Substitutions in a minibinder against a ubiquitin-like domain

The target is a ubiquitin-like domain-containing protein from Digenea.

Target sequence: MVSMVLREVYLVVRRKKTTIHLNAKESTTVGEVKQMIEGILKVPPADQLLLKHQTEMKNEKTLASYNLNAQTARAHMPATLGLCLRDKGEF

Starting minibinder: MSLKELSQEFVKAFKEGNEEKADEYLERLYELIDNEDISEEEFKEIFEEAYKILKNSKVYKKKFRGLVRYYMEIYGVDKKSFPFLNQ

In silico complex, binder last:
């Protein structure tokens, strides 16, 4: 039986010289990921934009909805997300 | 496949009007940015040539600018490093 623990999603969030390694679940929302980032960078989620390549991720969507799951975002080969920070109303 | 080879295949697919292949190669370019250490100079050299071809397509000009934006955000590169985008 495949353990529920195998539903971990391993992310690398990159912005310039900053690299953040995060563990999440397939059911974790993008908004929740932004809260985890807030805990580290002290930037409110409203001032964060997460990119999965060309796609701007929406707060209410789960990681799984962006094909981020235990098979695509593994501990030894995590998925990369780009992080943009709002500057004067713009990302 | 190397950054240069992927860029060439992306441009080739665009020229052929093969949107499916062009989008596939574009996705592979993003994956390469994620997983490889790409110098600013290498990125500029390869993609300046590609942009000369892509800039006359509204759809692919936008897609290409998205790729450059992603590279800049991941690597912390100032957009001043890509003056060819203003042409």
């Amino acid at each position: 039986m495949v353990s529920m623990v195998l539903r971990e999603v391993y992310l690398v969030v990159r912005r310039k010289k900053t690299t953040i390694h995060l563990n999440a679940k397939e059911s974790t929302t993008v908004g929740e990921v932004k809260q985890m980032i807030e805990g580290i960078l002290k930037v409110p989620p409203a001032d964060q934009l997460l990119l999965k390549h060309q796609t701007e991720m929406k707060n209410e969507k789960t990681l799984a909805s962006y094909n981020l799951n235990a098979q695509t975002a593994r501990a030894h080969m995590p998925a990369t997300l780009g992080l943009c920070l709002r500057d004067k109303g713009e990302f | 496949m190397s950054l240069k080879e992927l860029s060439q295949e992306f441009v080739k697919a665009f020229k052929e009007g093969n949107e499916e292949k062009a989008d596939e190669y574009l996705e592979r370019l993003y994956e390469l940015i994620d997983n490889e250490d790409i110098s600013e100079e290498e990125f500029k050299e390869i993609f300046e040539e590609a942009y000369k071809i892509l800039k006359n397509s509204k759809v692919y000009k936008k897609k290409f600018r998205g790729l450059v934006r992603y590279y800049m955000e991941i690597y912390g590169v100032d957009k001043k490093s890509f003056p060819f985008l203003n042409q």

Every structure and binding effect described here is a computational prediction, not a measurement.

Round 1 makes Y70Q+Y75W in the binder's fourth helix. Y70 rests against the target's L51 and H53, while Y75 only grazes its R14 and K16. Predicted binding is greatly reduced, and the binder cannot be placed reliably. Losing the ring at 70 may be responsible, though the bulkier tryptophan could contribute.

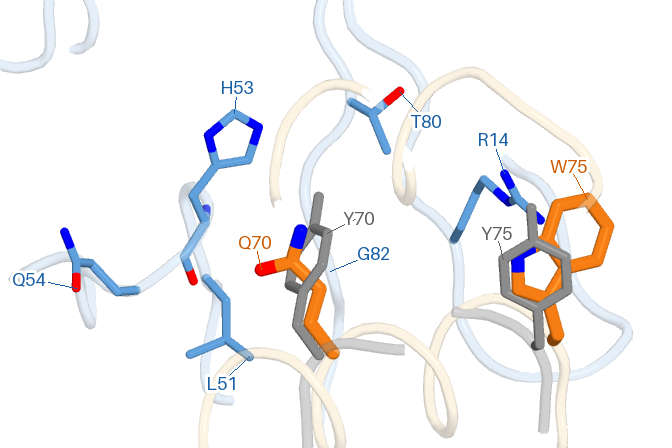
Y70Q+Y75W laid onto the earlier pose near target R14, L51 and H53, with old side chains gray, new ones orange and target residues blue. Throughout, dashed lines are the polar contacts of just the one model drawn; the text goes by what most predictions agree on, which may be fewer bonds.

Round 2 tries R69M+I74E. The binder's R69 forms a salt bridge with target E56, and I74 lies against target R14. The pair is computed to be strongly unfavorable, leaving no dependable model of the complex. Methionine cannot keep the bridge, and glutamate puts charge at a nonpolar contact; either could be costly.

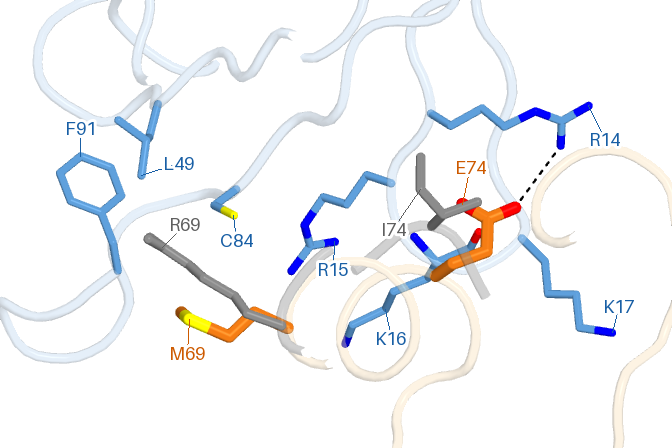
R69M+I74E with target R14, K16, L49 and C84.

Round 3 combines Y30W+D34Y+I74Q+G76E. On the second helix, Y30 contacts target H53 and Q54, and D34 hydrogen-bonds to H53 and touches T80. I74 meets target R14, and the loop residue G76 brushes target K16. The set is predicted to diminish binding severely. The pose becomes uncertain, perhaps because two larger rings crowd H53.

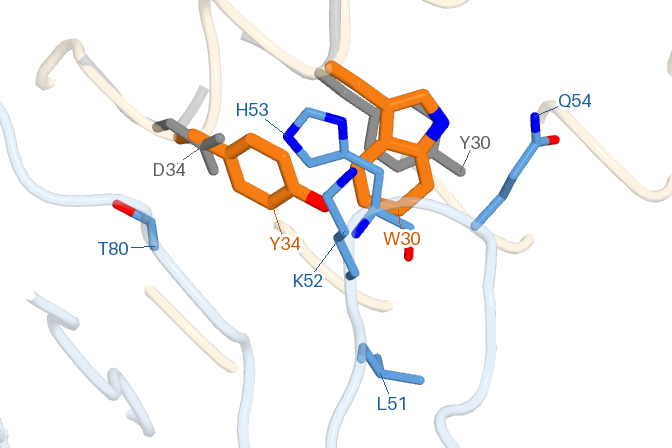
Y30W and D34Y laid onto the earlier pose beside target H53, Q54 and T80.

Round 4 introduces R28Q+S39G+I74L+Y75E. R28 and S39 have no lasting contact with the target, I74 leans on its R14, and Y75 skims its R14 and K16. Predicted binding is improved, and this becomes the best design so far. E75 forms a salt bridge with R14, while L74 keeps the R14 contact and adds a backbone hydrogen bond with K16. Giving the arginine both a nonpolar neighbor and a countercharge plausibly helps, although no substitution is isolated.

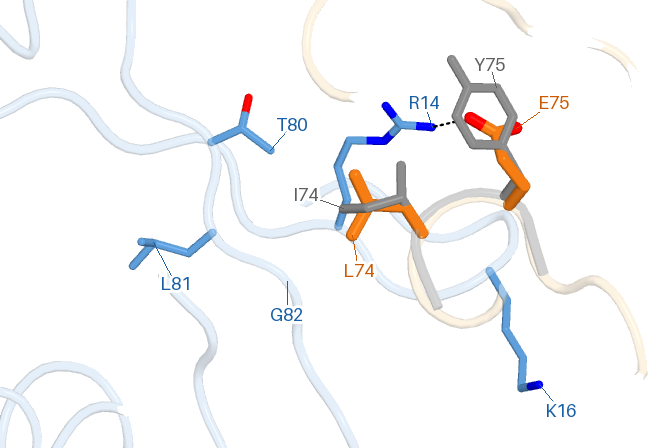
I74L+Y75E with target R14, K16 and T80.

Round 5 adds E31N+E73Y to that design. E31 is at the fringe of target H53. E73 makes a salt bridge with target R15, pairs its backbone with K16 and touches C84. The result is computed to be highly unfavorable. N31 stays marginal, and Y73 retains the K16 and C84 contacts, reaches target L51 and loses the bridge. The lost charge pair or the ring's bulk might matter, but the contacts do not settle it.

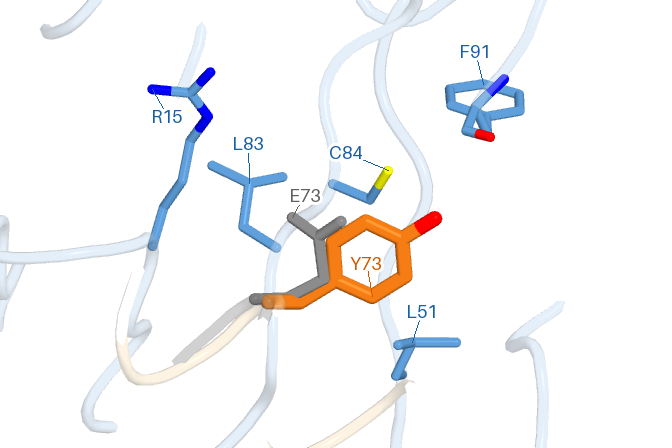
E73Y with target R15, L51 and C84.

Round 6 tests E31R+R69L, replacing a slight contact with target H53 and the salt bridge to target E56. Predicted binding is sharply reduced, with no trustworthy placement. Leucine cannot pair with E56, which seems the simpler explanation, though the charge reversal at 31 may add to it.

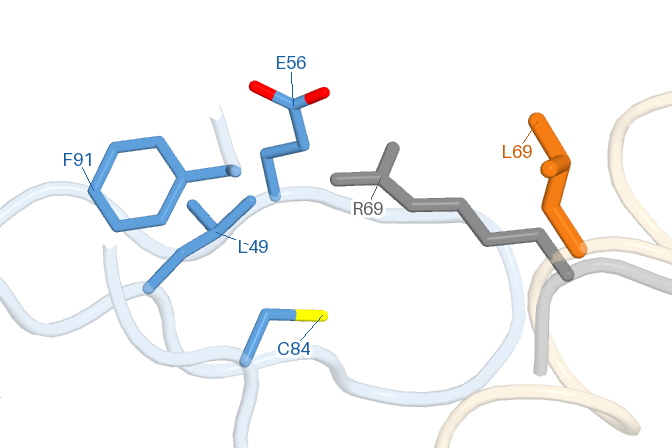
R69L with target L49, E56 and C84.

Round 7 makes Y30N+E31S+R69F+L74E. Y30 and, faintly, E31 meet target H53, with Y30 also on Q54; R69 pairs with target E56, and L74 contacts target R14 and K16. Together they are predicted to diminish binding greatly. No clear pose emerges, probably because several separate contacts change character at once.

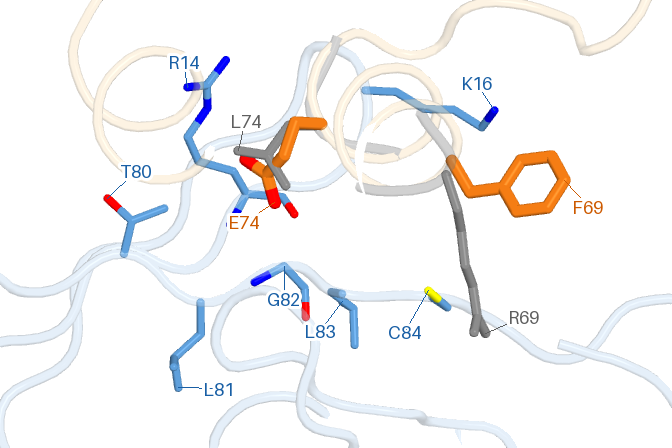
R69F and L74E laid onto the earlier pose near target R14, K16 and C84.

Round 8 tries F10L+E73V. F10, in the first helix, makes no steady target contact, while E73 engages target R15, K16 and C84. This is computed to be favorable, and both substitutions are carried forward. V73 gives up the salt bridge but keeps the backbone bond to K16 and sits against the target's G82, L83 and C84. The bridge is thus dispensable, and a compact nonpolar group seems to fit this strand better than tyrosine. L10 stays off the interface but could help indirectly.

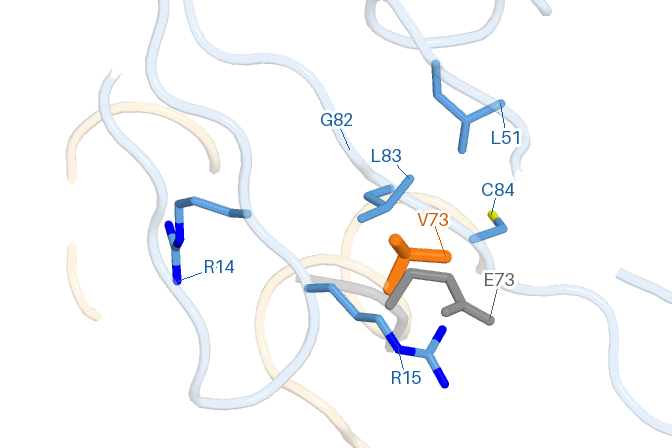
E73V with target R15, G82, L83 and C84.

Round 9 brings E27A+E31R+R69E. E27 hydrogen-bonds to target H53, E31 grazes it, and R69 bridges to target E56. Predicted binding is much reduced, and the complex is poorly defined. Alanine cannot make the hydrogen bond, and glutamate at 69 would likely repel E56.

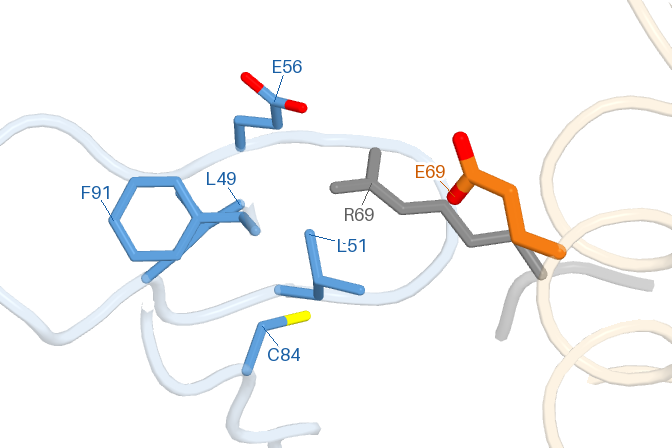
R69E laid onto the earlier pose near target L49, L51 and E56.

Round 10 makes Y30F+V59K+V68I+M72Q. Only Y30 steadily touches the target, at H53 and Q54; the others belong to the fourth helix. The combination is computed to be very unfavorable and yields no reliable pose. The tyrosine hydroxyl may matter, or polar residues at 59 and 72 may disturb the binder's own fold.

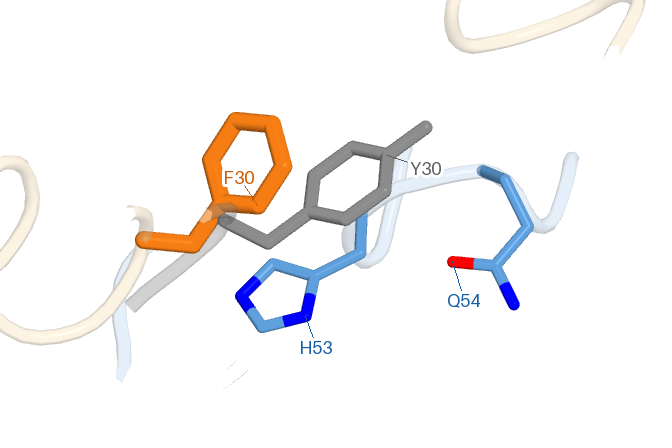
Y30F laid onto the earlier pose beside target H53 and Q54.

Round 11 tests E31P+Y70H+L74A. E31 brushes target H53, and Y70 covers target L51 and H53. L74 lies along target R14, with which it now shares a backbone hydrogen bond. These are predicted to diminish binding heavily, leaving the placement unresolved. Proline tends to break helices, and the smaller side chains at 70 and 74 probably bury less surface.

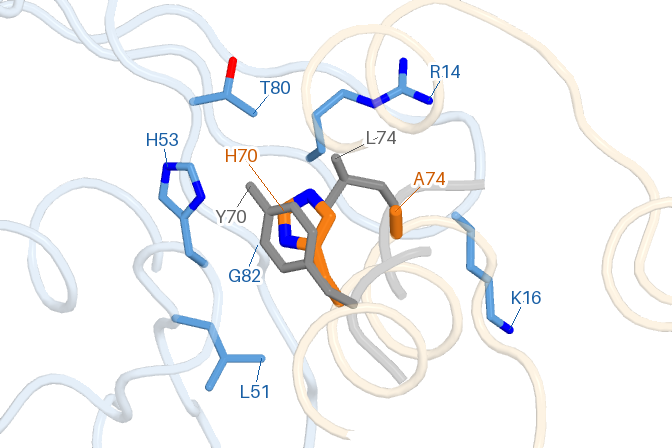
Y70H and L74A with target R14, L51 and H53.

Round 12 combines Y30W+E31D+Y70F+E75H. The two tyrosines and, marginally, E31 surround target H53, while E75 pairs with target R14. Predicted binding is greatly reduced, without a credible pose. Keeping aromatic rings is not enough here, though losing the charge at 75 could also explain it.

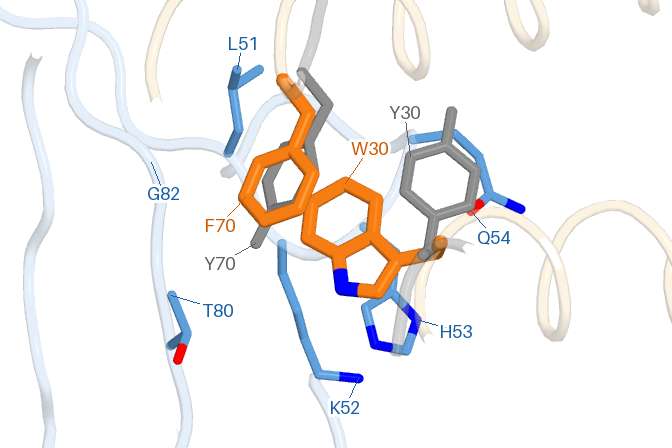
Y30W and Y70F with target L51, H53 and Q54.

Round 13 makes E27P+E31Y+R69D+L74A. E27 bonds to target H53 and E31 skirts it, R69 pairs with target E56, and L74 rests on target R14. The set is computed to be strongly unfavorable. The binder finds no settled position, plausibly owing to a helical proline and an acid facing E56.

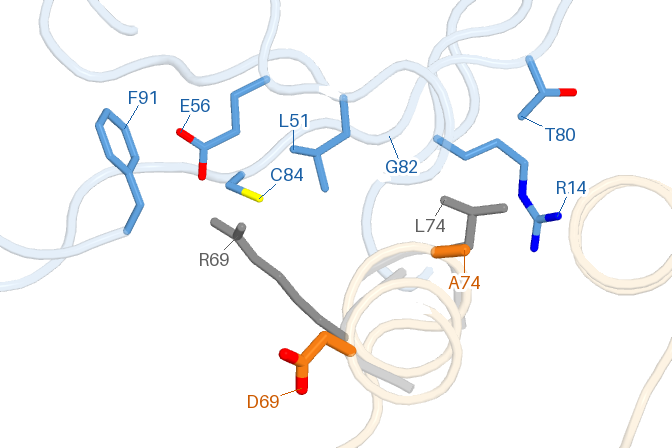
R69D and L74A laid onto the earlier pose near target R14 and E56.

Round 14 tries D34I+E75L. D34 contacts target H53 and T80, and E75 bridges to target R14. This is predicted to diminish binding steeply, and the docking becomes unreliable. Neither nonpolar side chain can reproduce the hydrogen bond or salt bridge, so one or both acids probably matter.

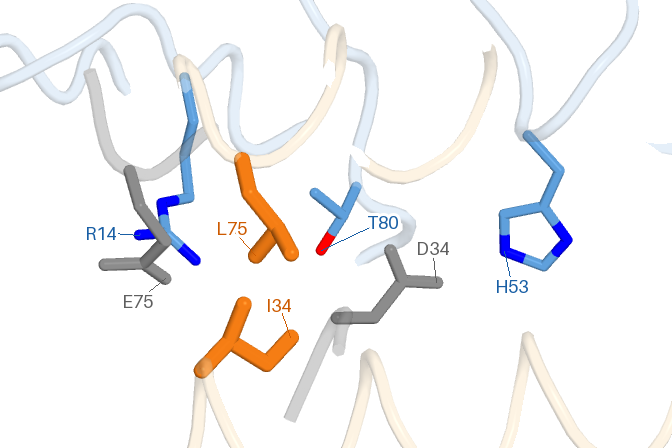
D34I+E75L laid onto the earlier pose near target R14, H53 and T80.

Round 15 introduces Y30S+D34Q+V73I+L74R. Y30 and D34 flank target H53, V73 sits on target G82 to C84, and L74 meets target R14. Predicted binding is far reduced, with the pose in doubt. Serine removes a ring, and arginine at 74 may repel R14, so little can be concluded about the mild V73I.

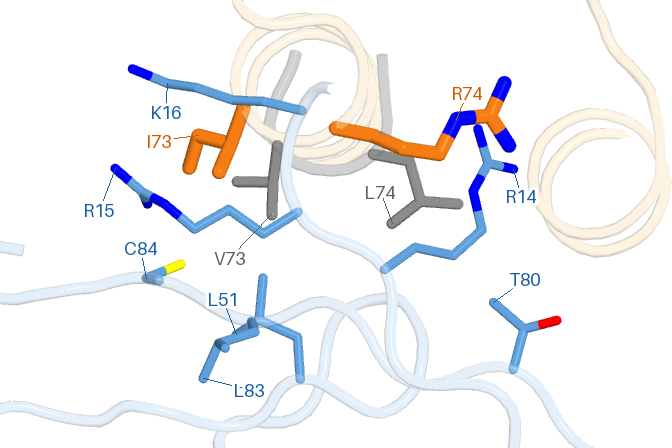
V73I and L74R laid onto the earlier pose near target R14, L83 and C84.

Round 16 tests E27I+R69I, at the hydrogen bond to target H53 and the salt bridge to target E56. The pair is computed to be highly unfavorable. Neither isoleucine holds a target contact, although L74 regains its backbone bond with target K16. Two polar links vanish with little in return, which likely explains the loss.

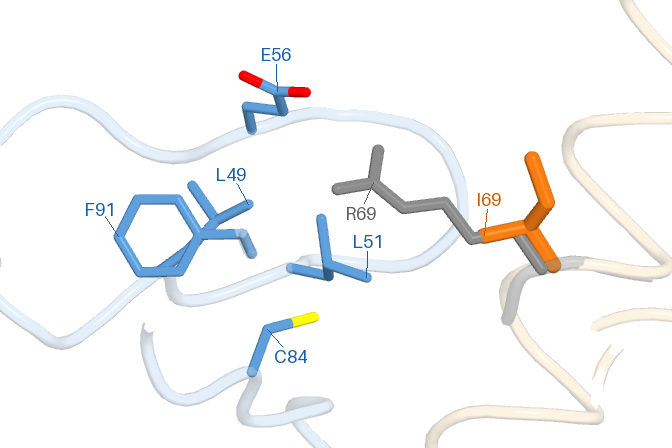
R69I with target L49, L51 and E56.

Round 17 makes E31S+Y70W+V73W+L74Q. E31 grazes target H53, Y70 contacts target L51 and H53, V73 meets target K16 and G82 to C84, and L74 lies on target R14. Predicted binding is drastically reduced. On the target, W70 now reaches H53, T80 and L81, W73 touches R14 and G82, and Q74 hydrogen-bonds to T80. The binder's E27 gains a bond to target Q54, but both salt bridges and the backbone pairing with K16 disappear. The tryptophans seem to push the binder out of register.

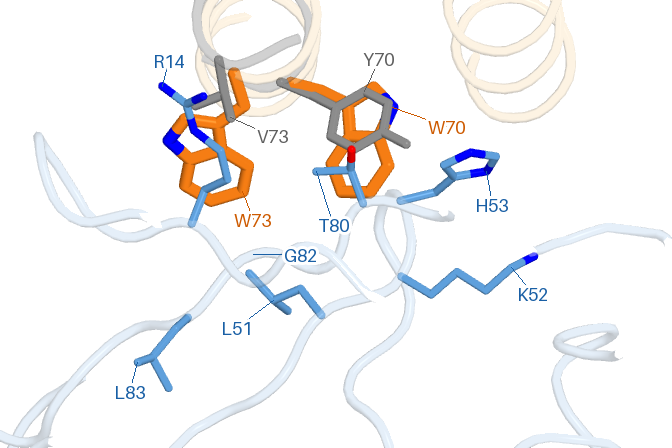
Y70W and V73W, with the old binder laid onto the new pose, near target R14, L51, H53 and G82.

Round 18 tries F47M+G66A+V68I, in the third and fourth helices, where none of the old residues steadily contacts the target. The trio is predicted to boost binding and is kept. A66 just reaches target Q54, while M47 and I68 stay clear. The contacts explain little; alanine may steady the helix better than glycine, or the binder's internal packing may improve.

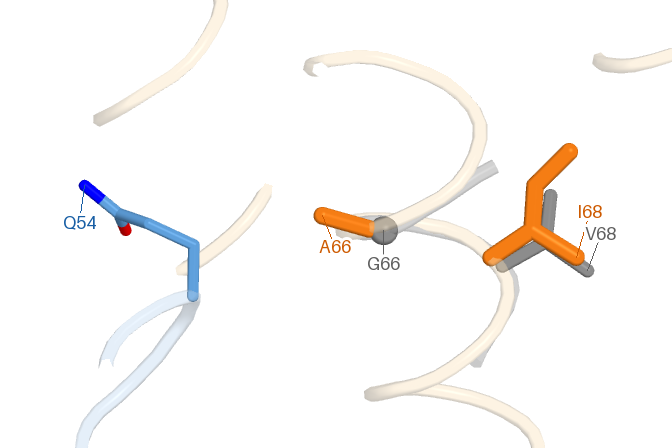
G66A and V68I with target Q54.

This design is the overall best, with a confidently modelled interface and predicted binding much improved over the start. It carries F10L+R28Q+S39G+F47M+G66A+V68I+E73V+I74L+Y75E.

Final sequence: MSLKELSQELVKAFKEGNEEKADEYLEQLYELIDNEDIGEEEFKEIMEEAYKILKNSKVYKKKFRALIRYYMVLEGVDKKSFPFLNQ

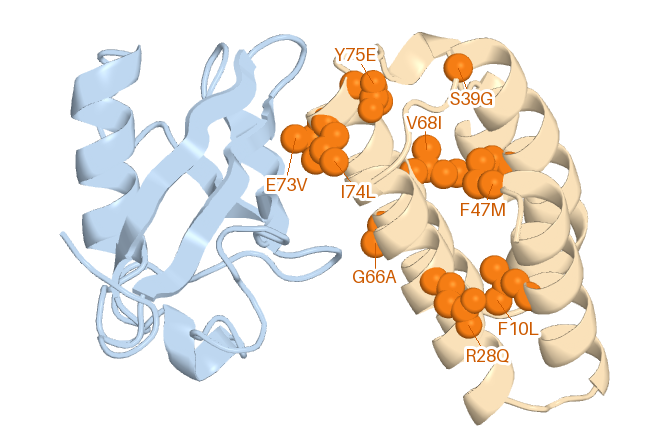
The whole final complex, with the target pale blue, the binder pale orange and side chains that differ from the start as orange spheres.

The predictions favor a binder that surrounds the target's H53 with acidic hydrogen-bond partners at 27 and 34 and tyrosines at 30 and 70, the latter also covering target L51. They favor two salt bridges, from binder R69 to target E56 and from binder E75 to target R14. Between these, position 73 suits a compact valine against target G82 to C84, with its backbone bonded to K16, and position 74 suits leucine against target R14 and T80.

Since substitutions always come in groups, individual preferences remain inferences. The predictions argue against removing or reversing the charge at 69, large aromatics at 73, and polar or very small residues at 74. They also discourage proline in the second helix and replacing the residues around target H53, even with similar ones.